Researcher: The target is a nucleotidyltransferase domain-containing protein from Treponema succinifaciens: MKEKVITKEIQQELEEITKSILSVVSVKEIFLFGSYANGTPSENSDFDIYVVIPDNTMRPLDAMTKINIAVSKNQKRPVDILVGSQSDFKKRSSLPYIEKEVFNKGIKIYA

The starting design is a 77-residue minibinder: NKDEELLKQLKIEVIDLLKREGKRLKAEGSTRYDIERYLMSKAFRIVRRFKRENGIDDEMLEKFFELAKKEAEKFLQ

Backbone model:
Amino acid sequence: MKEKVITKEIQQELEEITKSILSVVSVKEIFLFGSYANGTPSENSDFDIYVVIPDNTMRPLDAMTKINIAVSKNQKRPVDILVGSQSDFKKRSSLPYIEKEVFNKGIKIYA
Amino acid sequence: NKDEELLKQLKIEVIDLLKREGKRLKAEGSTRYDIERYLMSKAFRIVRRFKRENGIDDEMLEKFFELAKKEAEKFLQ
Repeated sequence: MKEKVITKEIQQELEEITKSILSVVSVKEIFLFGSYANGTPSENSDFDIYVVIPDNTMRPLDAMTKINIAVSKNQKRPVDILVGSQSDFKKRSSLPYIEKEVFNKGIKIYA
Repeated sequence: NKDEELLKQLKIEVIDLLKREGKRLKAEGSTRYDIERYLMSKAFRIVRRFKRENGIDDEMLEKFFELAKKEAEKFLQ
């Protein structure tokens, strides 16, 4: 039914990634963006993931480290993971930063 | 030993990435916040490749990520 790039297999992979992220940090939202979200992936395209964390809980760079460690223990394909605080994400989503693409074209895989 | 050699190789690749991409991003006028996240993400990508190619166990994986983070932080300061 979903002829787009989000097959059942891809959805399962994203669910595993989501579980790994939730196991190590507090999360407001998780977005899939990039080629899979735009419907243009090649056979081995990376997943591009943006994680929105609550303000004042952890530095985004520290959260990135924890998340990358957790995700990498079971990951089959390459994953690029960015983290931003909720206030930064909101502020930057209307400006010419990566958050604008994530907000406008990303697929929310957790909320 | 084997793990020590892999850490040395990782360090070399991470430093090379930081110098190349960091210089480019600074020349393009990117903000420090964006440079930090971009460089950290790319360094972590190298660690994930090392894990895929060498079968690094979980304990060493954490050391590899911490080394990459430390080198990126040093480069930014």

How does it sit?

Modeller: Every structure and outcome here is computed, not measured. The binder's second and third helices face the target. Its Met40, Phe44 and Phe65 cover a helical stretch from target Leu61 to Ser72, while its Arg37, Arg45 and Arg48 reach acidic side chains. Throughout, mutated residues are the binder's and their contact partners are the target's.

Researcher: What about isoleucine in place of Phe44, phenylalanine in place of Arg52 and glycine in place of Phe65?

Modeller: Phe44 rests on Met64, Thr65 and Asn68, Phe65 on Asn68, Ile69 and Ser72, and Arg52 grazes Pro78. The mutant ranks far lower. Ile44 reaches only Asn68 and the others lose contact, probably leaving the target helix poorly covered.

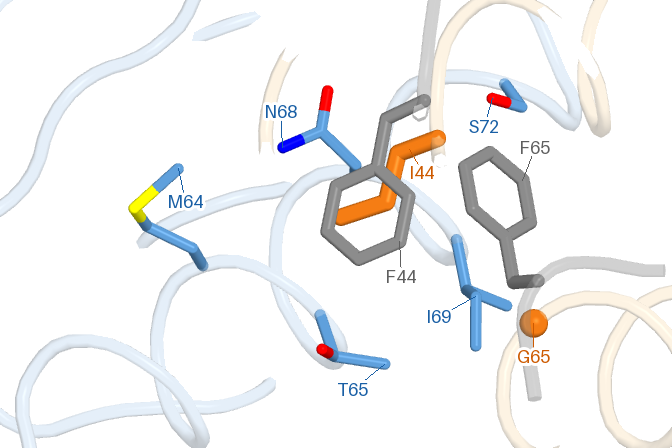
Isoleucine in place of Phe44 and glycine in place of Phe65, old side chains gray and new orange, with target Met64, Asn68 and Ile69 in blue. Each close-up shows one of several predicted models, with close polar atoms joined by dashes; the text follows the consensus of the predictions, so the two can differ.

Researcher: Glutamine in place of Glu36, lysine in place of Arg45 and serine in place of Phe65?

Modeller: Besides Phe65's contacts, Glu36 touches Leu61, and Arg45 pairs with Asp46 and Asp80. Predicted affinity is about unchanged. Gln36 and Lys45 keep those partners, while Ser65 touches only Ile69, so that ring seems dispensable here.

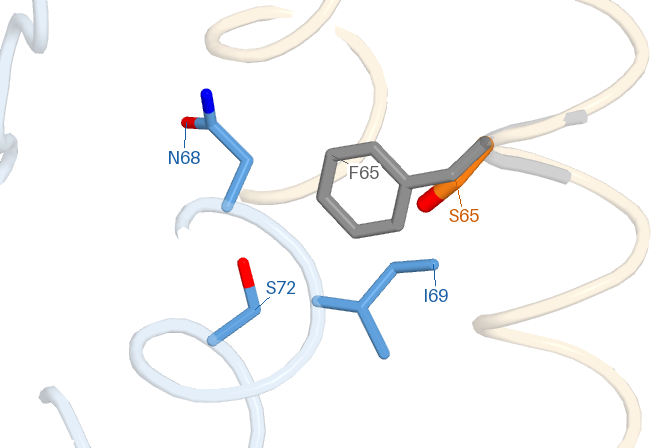
Serine in place of Phe65, with target Asn68, Ile69 and Ser72.

Researcher: Aspartate in place of Thr31 and tyrosine in place of Glu66?

Modeller: Thr31, in a loop, has no lasting partner, and Glu66 brushes Thr65. This mutant ranks higher and becomes the parent sequence. Asp31 forms a salt bridge with Arg92 and touches Tyr97, while Tyr66 covers Thr65 and Ile69. Either addition could explain the gain.

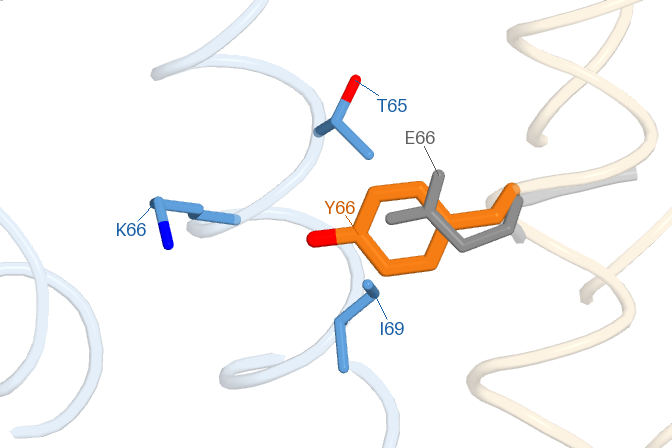
Tyrosine in place of Glu66, with target Thr65 and Ile69.

Researcher: Histidine in place of Arg37 and tyrosine in place of Ser41?

Modeller: Arg37 pairs with Glu99 and hydrogen-bonds to Tyr50 and the Val83 backbone, while Ser41 skims Met64, Asp80 and Leu82. The ranking holds steady. His37 retains only the backbone bond and touches Leu61, but Tyr41 hydrogen-bonds to Asp80, perhaps compensating.

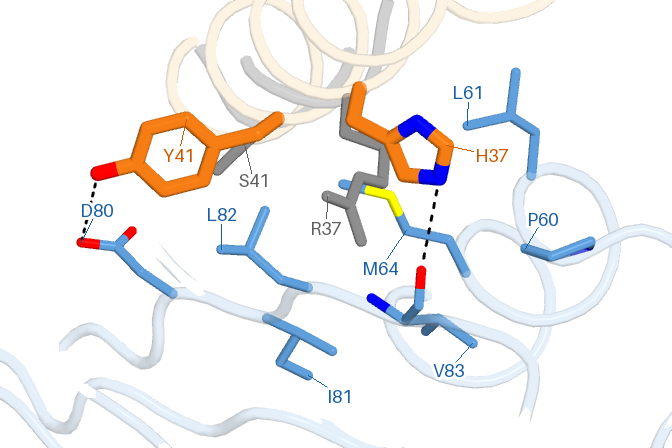
Histidine in place of Arg37 and tyrosine in place of Ser41, with target Asp80 and Val83.

Researcher: Asparagine in place of Ser41, alanine in place of Lys69 and aspartate in place of Glu73?

Modeller: Ser41 makes only glancing contacts, Lys69 pairs with Asp62 and touches Thr65, and Glu73 sits near the like-charged Asp62. Predicted affinity is higher, and all three are carried forward. Asn41 hydrogen-bonds to the Ile81 backbone and Asp73 pairs with Arg59, together perhaps outweighing the salt bridge lost at position 69.

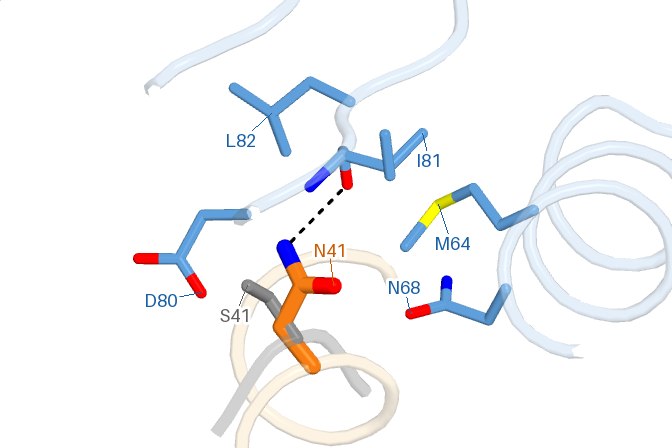
Asparagine in place of Ser41, with target Asp80 and Ile81.

Researcher: Lysine in place of Arg37, asparagine in place of Phe44 and histidine in place of Phe65?

Modeller: Arg37 links Tyr50, Val83 and Glu99, and both rings lie along the target helix. The result ranks far lower. Lys37 keeps the salt bridge but neither hydrogen bond, and Asn44 abandons Met64 and Thr65. His65's new bond to Ser72 apparently cannot compensate.

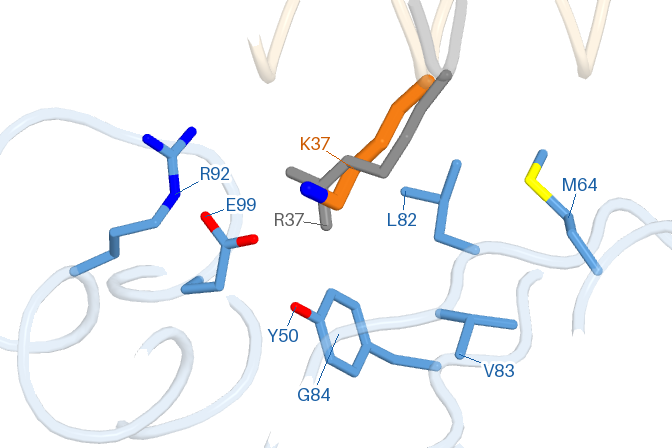
Lysine in place of Arg37, with target Tyr50, Val83 and Glu99.

Researcher: Arginine in place of Lys51 and phenylalanine in place of Tyr66?

Modeller: Lys51 hydrogen-bonds to the Ser72 backbone, and Tyr66 covers Thr65 and Ile69. Predicted affinity stays level. Arg51 loses that bond and Phe66 packs as before, suggesting neither the bond nor the hydroxyl is essential.

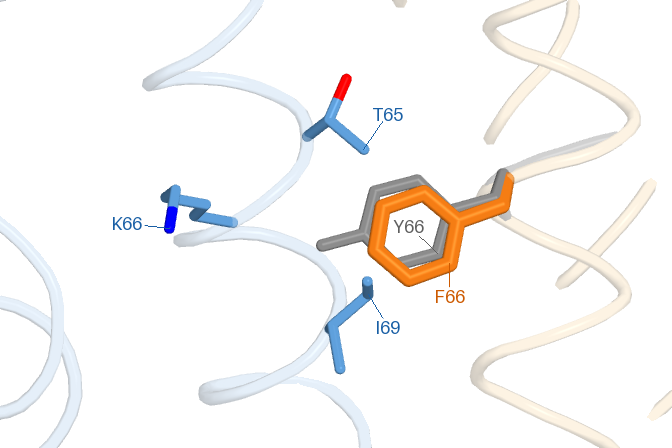
Phenylalanine in place of Tyr66, with target Thr65 and Ile69.

Researcher: Asparagine in place of Asp31 and aspartate in place of Asn41?

Modeller: Asp31 pairs with Arg92, and Asn41 bonds to the Ile81 backbone. The mutant ranks about the same. Both links disappear, and Asp41 sits near the negative Asp80. New contacts from binder Tyr33 to Leu61 and Val83 may offset this.

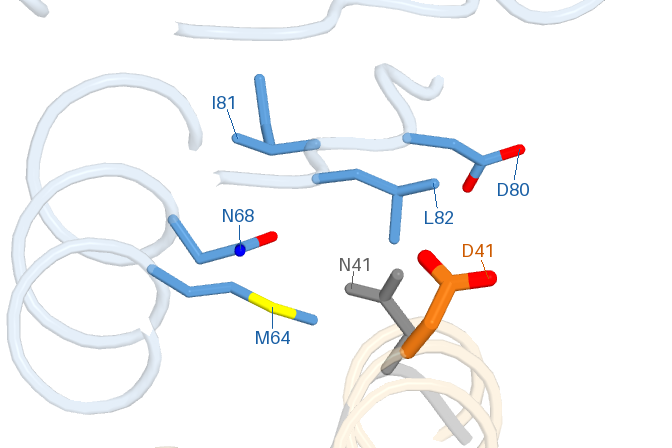
Aspartate in place of Asn41, with target Asp80 and Leu82.

Researcher: Glutamate in place of Asn41 and valine in place of Ala69?

Modeller: Asn41 has its Ile81 bond, and Ala69 just reaches Thr65. Predicted affinity is lower. Glu41 keeps the bond but presses against Asp80, and Val69 packs against Thr65. Repulsion is possible, though aspartate was tolerated at 41. Alternatively, branched valine may fit this helical position poorly.

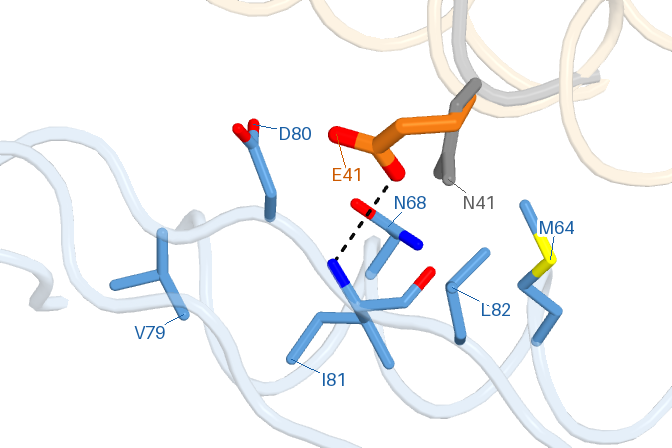
Glutamate in place of Asn41, with target Asp80 and Ile81.

Researcher: Valine in place of Tyr33, valine in place of Asn41 and isoleucine in place of Glu62?

Modeller: Tyr33 bonds to Asp88 and touches Arg92, Asn41 bonds to Ile81, and Glu62 pairs with Lys73 and touches Ile69. The ranking barely moves. The replacements pack against Arg92, Asp80 and Ile69 respectively, which seems to serve as well as the polar links.

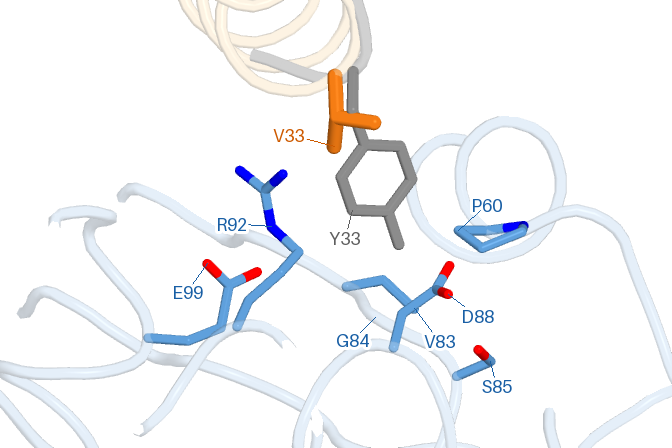
Valine in place of Tyr33, with target Asp88 and Arg92.

Researcher: Asparagine in place of Phe44, lysine in place of Glu62 and histidine in place of Phe65?

Modeller: The rings span Met64 to Ser72, and Glu62 pairs with Lys73. This combination ranks lower. Asn44 and His65 hydrogen-bond to Asn68 and Ser72, but the salt bridge goes, and neither position 44 nor binder Met40 still covers Met64. Polar bonds seem a poor trade for that hydrophobic packing.

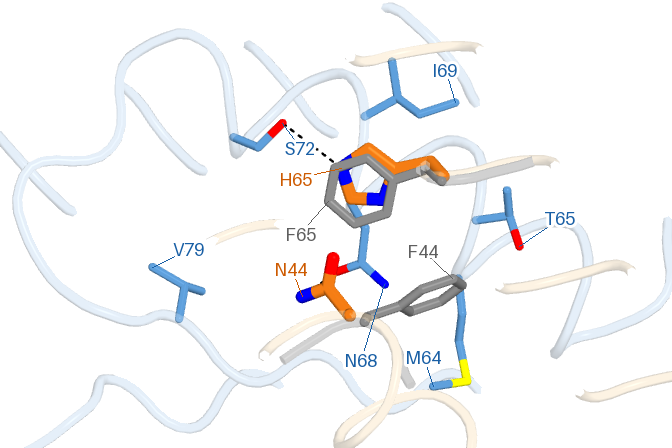
Histidine in place of Phe65 and asparagine in place of Phe44, with target Met64, Asn68 and Ser72.

Researcher: Leucine in place of Arg37, asparagine in place of Arg45 and tryptophan in place of Arg48?

Modeller: Arg37 has its polar network, Arg45 and Arg48 both pair with Asp80, and Arg48 also bonds to Asn68. Predicted affinity is lower. Leu37 only touches Leu82, Asn45 hydrogen-bonds to Asp80, and Trp48 spreads over Ser72 and Gln75 through Pro78. Losing the salt bridges to this acidic region probably outweighs the added packing.

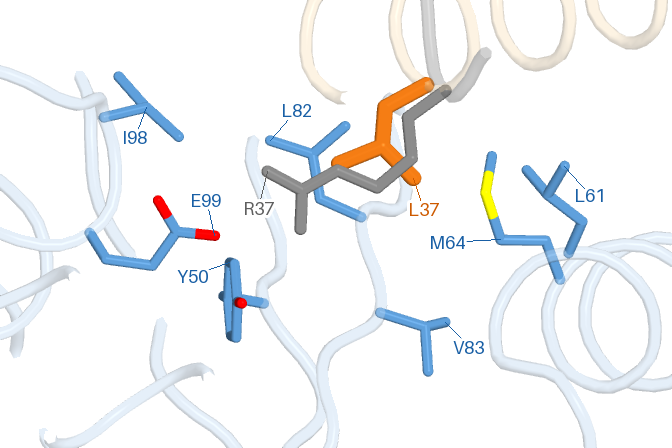
Leucine in place of Arg37, with target Leu82 and Glu99.

Researcher: Arginine in place of Lys26, valine in place of Asn41 and asparagine in place of Arg48?

Modeller: Lys26 has no regular partner, Asn41 bonds to Ile81, and Arg48 engages Asn68 and Asp80. The mutant ranks higher and is the new parent sequence. Arg26 stays unengaged, Val41 packs against Asp80, and Asn48 hydrogen-bonds to Ser72. Binder Arg45 may be partner enough for Asp80, but the contacts don't clearly explain the gain.

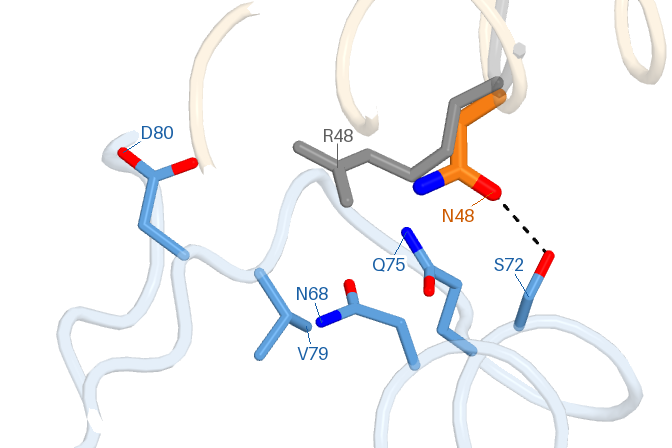
Asparagine in place of Arg48, with target Asn68, Ser72 and Asp80.

Researcher: Methionine in place of Glu36, leucine in place of Lys51 and arginine in place of Leu76?

Modeller: Glu36 touches Leu61, Leu76 grazes it, and Lys51 bonds to Ser72. It ranks lower. Met36 loses contact, Leu51 cannot make the bond, and Arg76 approaches Arg59. That repulsion may contribute, as may binder Met40 slipping off Met64.

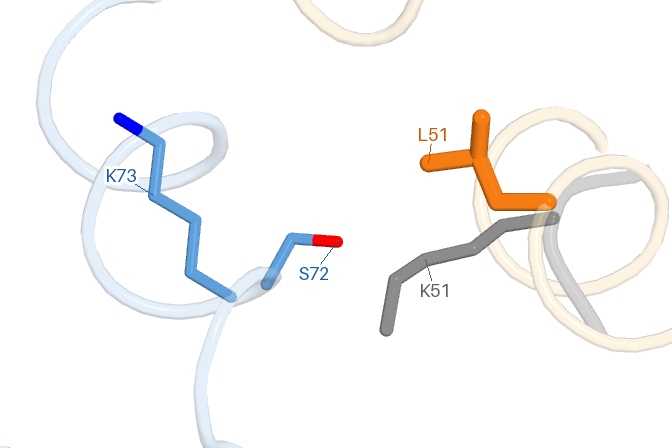
Leucine in place of Lys51, with target Ser72 and Lys73.

Researcher: Isoleucine in place of Glu62, glycine in place of Ala69 and leucine in place of Asp73?

Modeller: Glu62 pairs with Lys73, Ala69 touches Thr65, and Asp73 pairs with Arg59. Predicted affinity comes out lower. Ile62 touches Ile69 and Leu73 touches Leu61, but both salt bridges vanish and Gly69 contacts nothing. Isoleucine was tolerated earlier, so the lost Arg59 pairing or a glycine-loosened helix seems likelier.

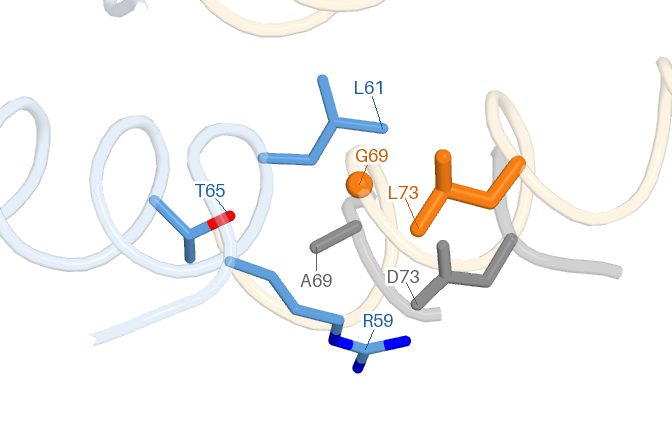
Leucine in place of Asp73 and glycine in place of Ala69, with target Arg59 and Thr65.

Researcher: Glutamate in place of Arg37, glutamine in place of Arg45 and tyrosine in place of Asp58?

Modeller: The arginines pair with Glu99 and Asp80, and Asp58 rests against Lys73. This mutant ranks far lower. Glu37 loses its hydrogen bonds and faces Glu99, Gln45 keeps just a hydrogen bond to Asp80, and Tyr58 hardly reaches Lys73. Turning attraction into repulsion is a likely cause.

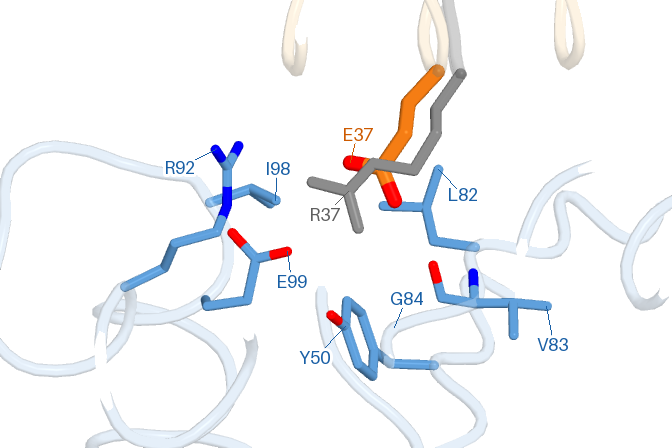
Glutamate in place of Arg37, with target Tyr50 and Glu99.

Researcher: Threonine in place of Lys2, leucine in place of Met40 and lysine in place of Glu53?

Modeller: Only Met40 has steady partners, Leu61 and Met64. Predicted affinity is much the same. Leu40 covers both and the others remain unengaged, so either hydrophobic side chain seems to suit.

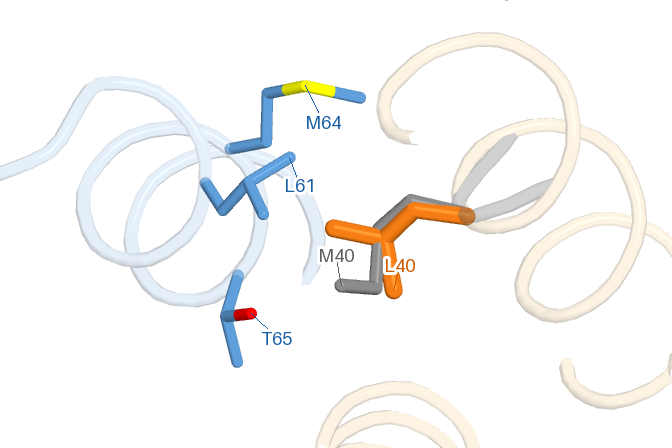
Leucine in place of Met40, with target Leu61 and Met64.

Researcher: Phenylalanine in place of Tyr33, lysine in place of Glu62 and valine in place of Tyr66?

Modeller: Tyr33 touches Arg92, Glu62 pairs with Lys73, and Tyr66 covers Thr65 and Ile69. The mutant ranks level with the parent sequence. Lys62 loses the salt bridge and Val66 only brushes Ile69, while Phe33 adds Pro60, possibly balancing those losses.

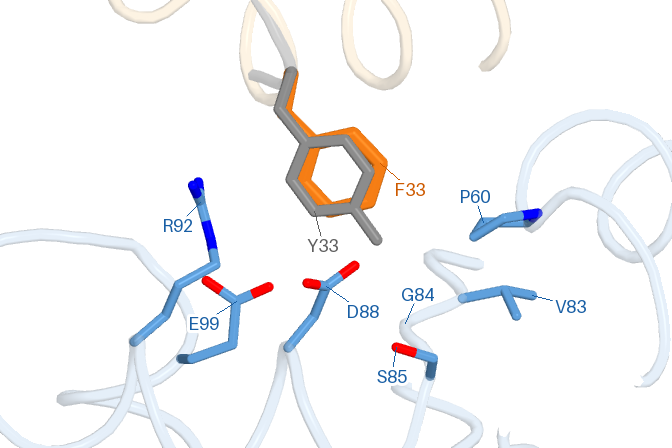
Phenylalanine in place of Tyr33, with target Pro60 and Arg92.

Researcher: Tyrosine in place of Arg37, tryptophan in place of Tyr66 and valine in place of Ala69?

Modeller: Arg37 links Tyr50, Val83 and Glu99, Tyr66 covers Thr65 and Ile69, and Ala69 touches Thr65. Predicted affinity is far lower. Tyr37 hydrogen-bonds to all three partners, and Trp66 and Val69 keep their contacts. However, the Glu99 salt bridge goes, as does binder Asp31's with Arg92. Lost charge pairing or added bulk may be responsible.

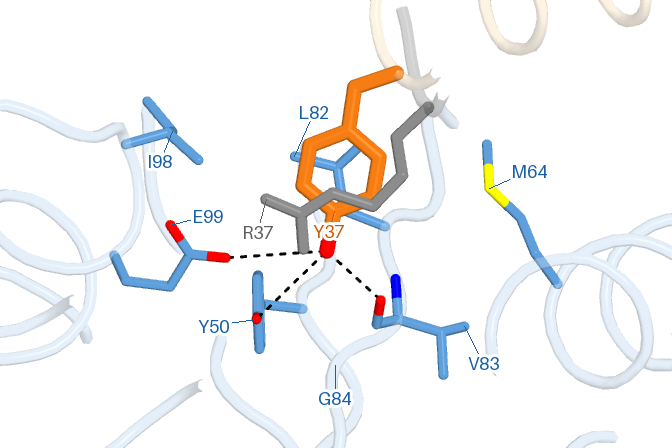
Tyrosine in place of Arg37, with target Tyr50, Val83 and Glu99.

Researcher: Which design is best overall?

Modeller: The parent sequence carrying Arg26, Asp31, Val41, Asn48, Tyr66, Ala69 and Asp73. It ranks far higher than the start, with a confidently predicted interface: NKDEELLKQLKIEVIDLLKREGKRLRAEGSDRYDIERYLMVKAFRIVNRFKRENGIDDEMLEKFFYLAAKEADKFLQ

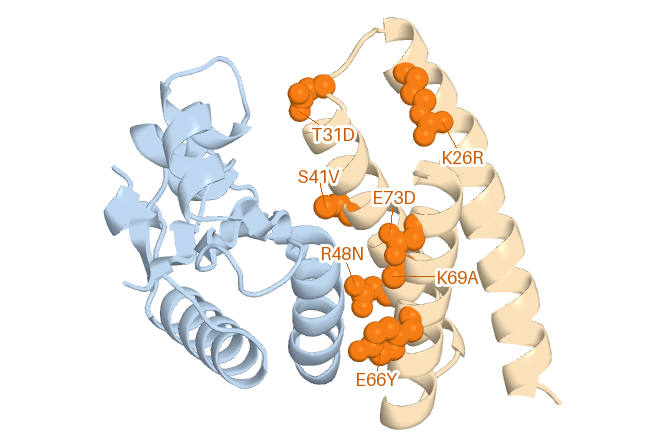
The final complex, target pale blue and binder pale orange, with side chains that differ from the start as orange spheres.

Researcher: What does this target want from a binder?

Modeller: Mutations always came in groups, so individual roles are inferred. The predictions favor phenylalanine at binder position 44 and methionine or leucine at 40, covering the hydrophobic patch around target Met64. They favor arginine at 37, reaching target Tyr50, Val83 and Glu99, and a positive side chain at 45 for target Asp80. Aspartates at 31 and 73 complement target Arg92 and Arg59, while valine at 41, asparagine at 48 and alanine at 69 fit well. Binder positions 33, 62, 65 and 66 tolerate some variety.

The predictions argue against shrinking Phe44, placing glutamate opposite target Glu99 or arginine beside target Arg59, and using glycine or valine at 69.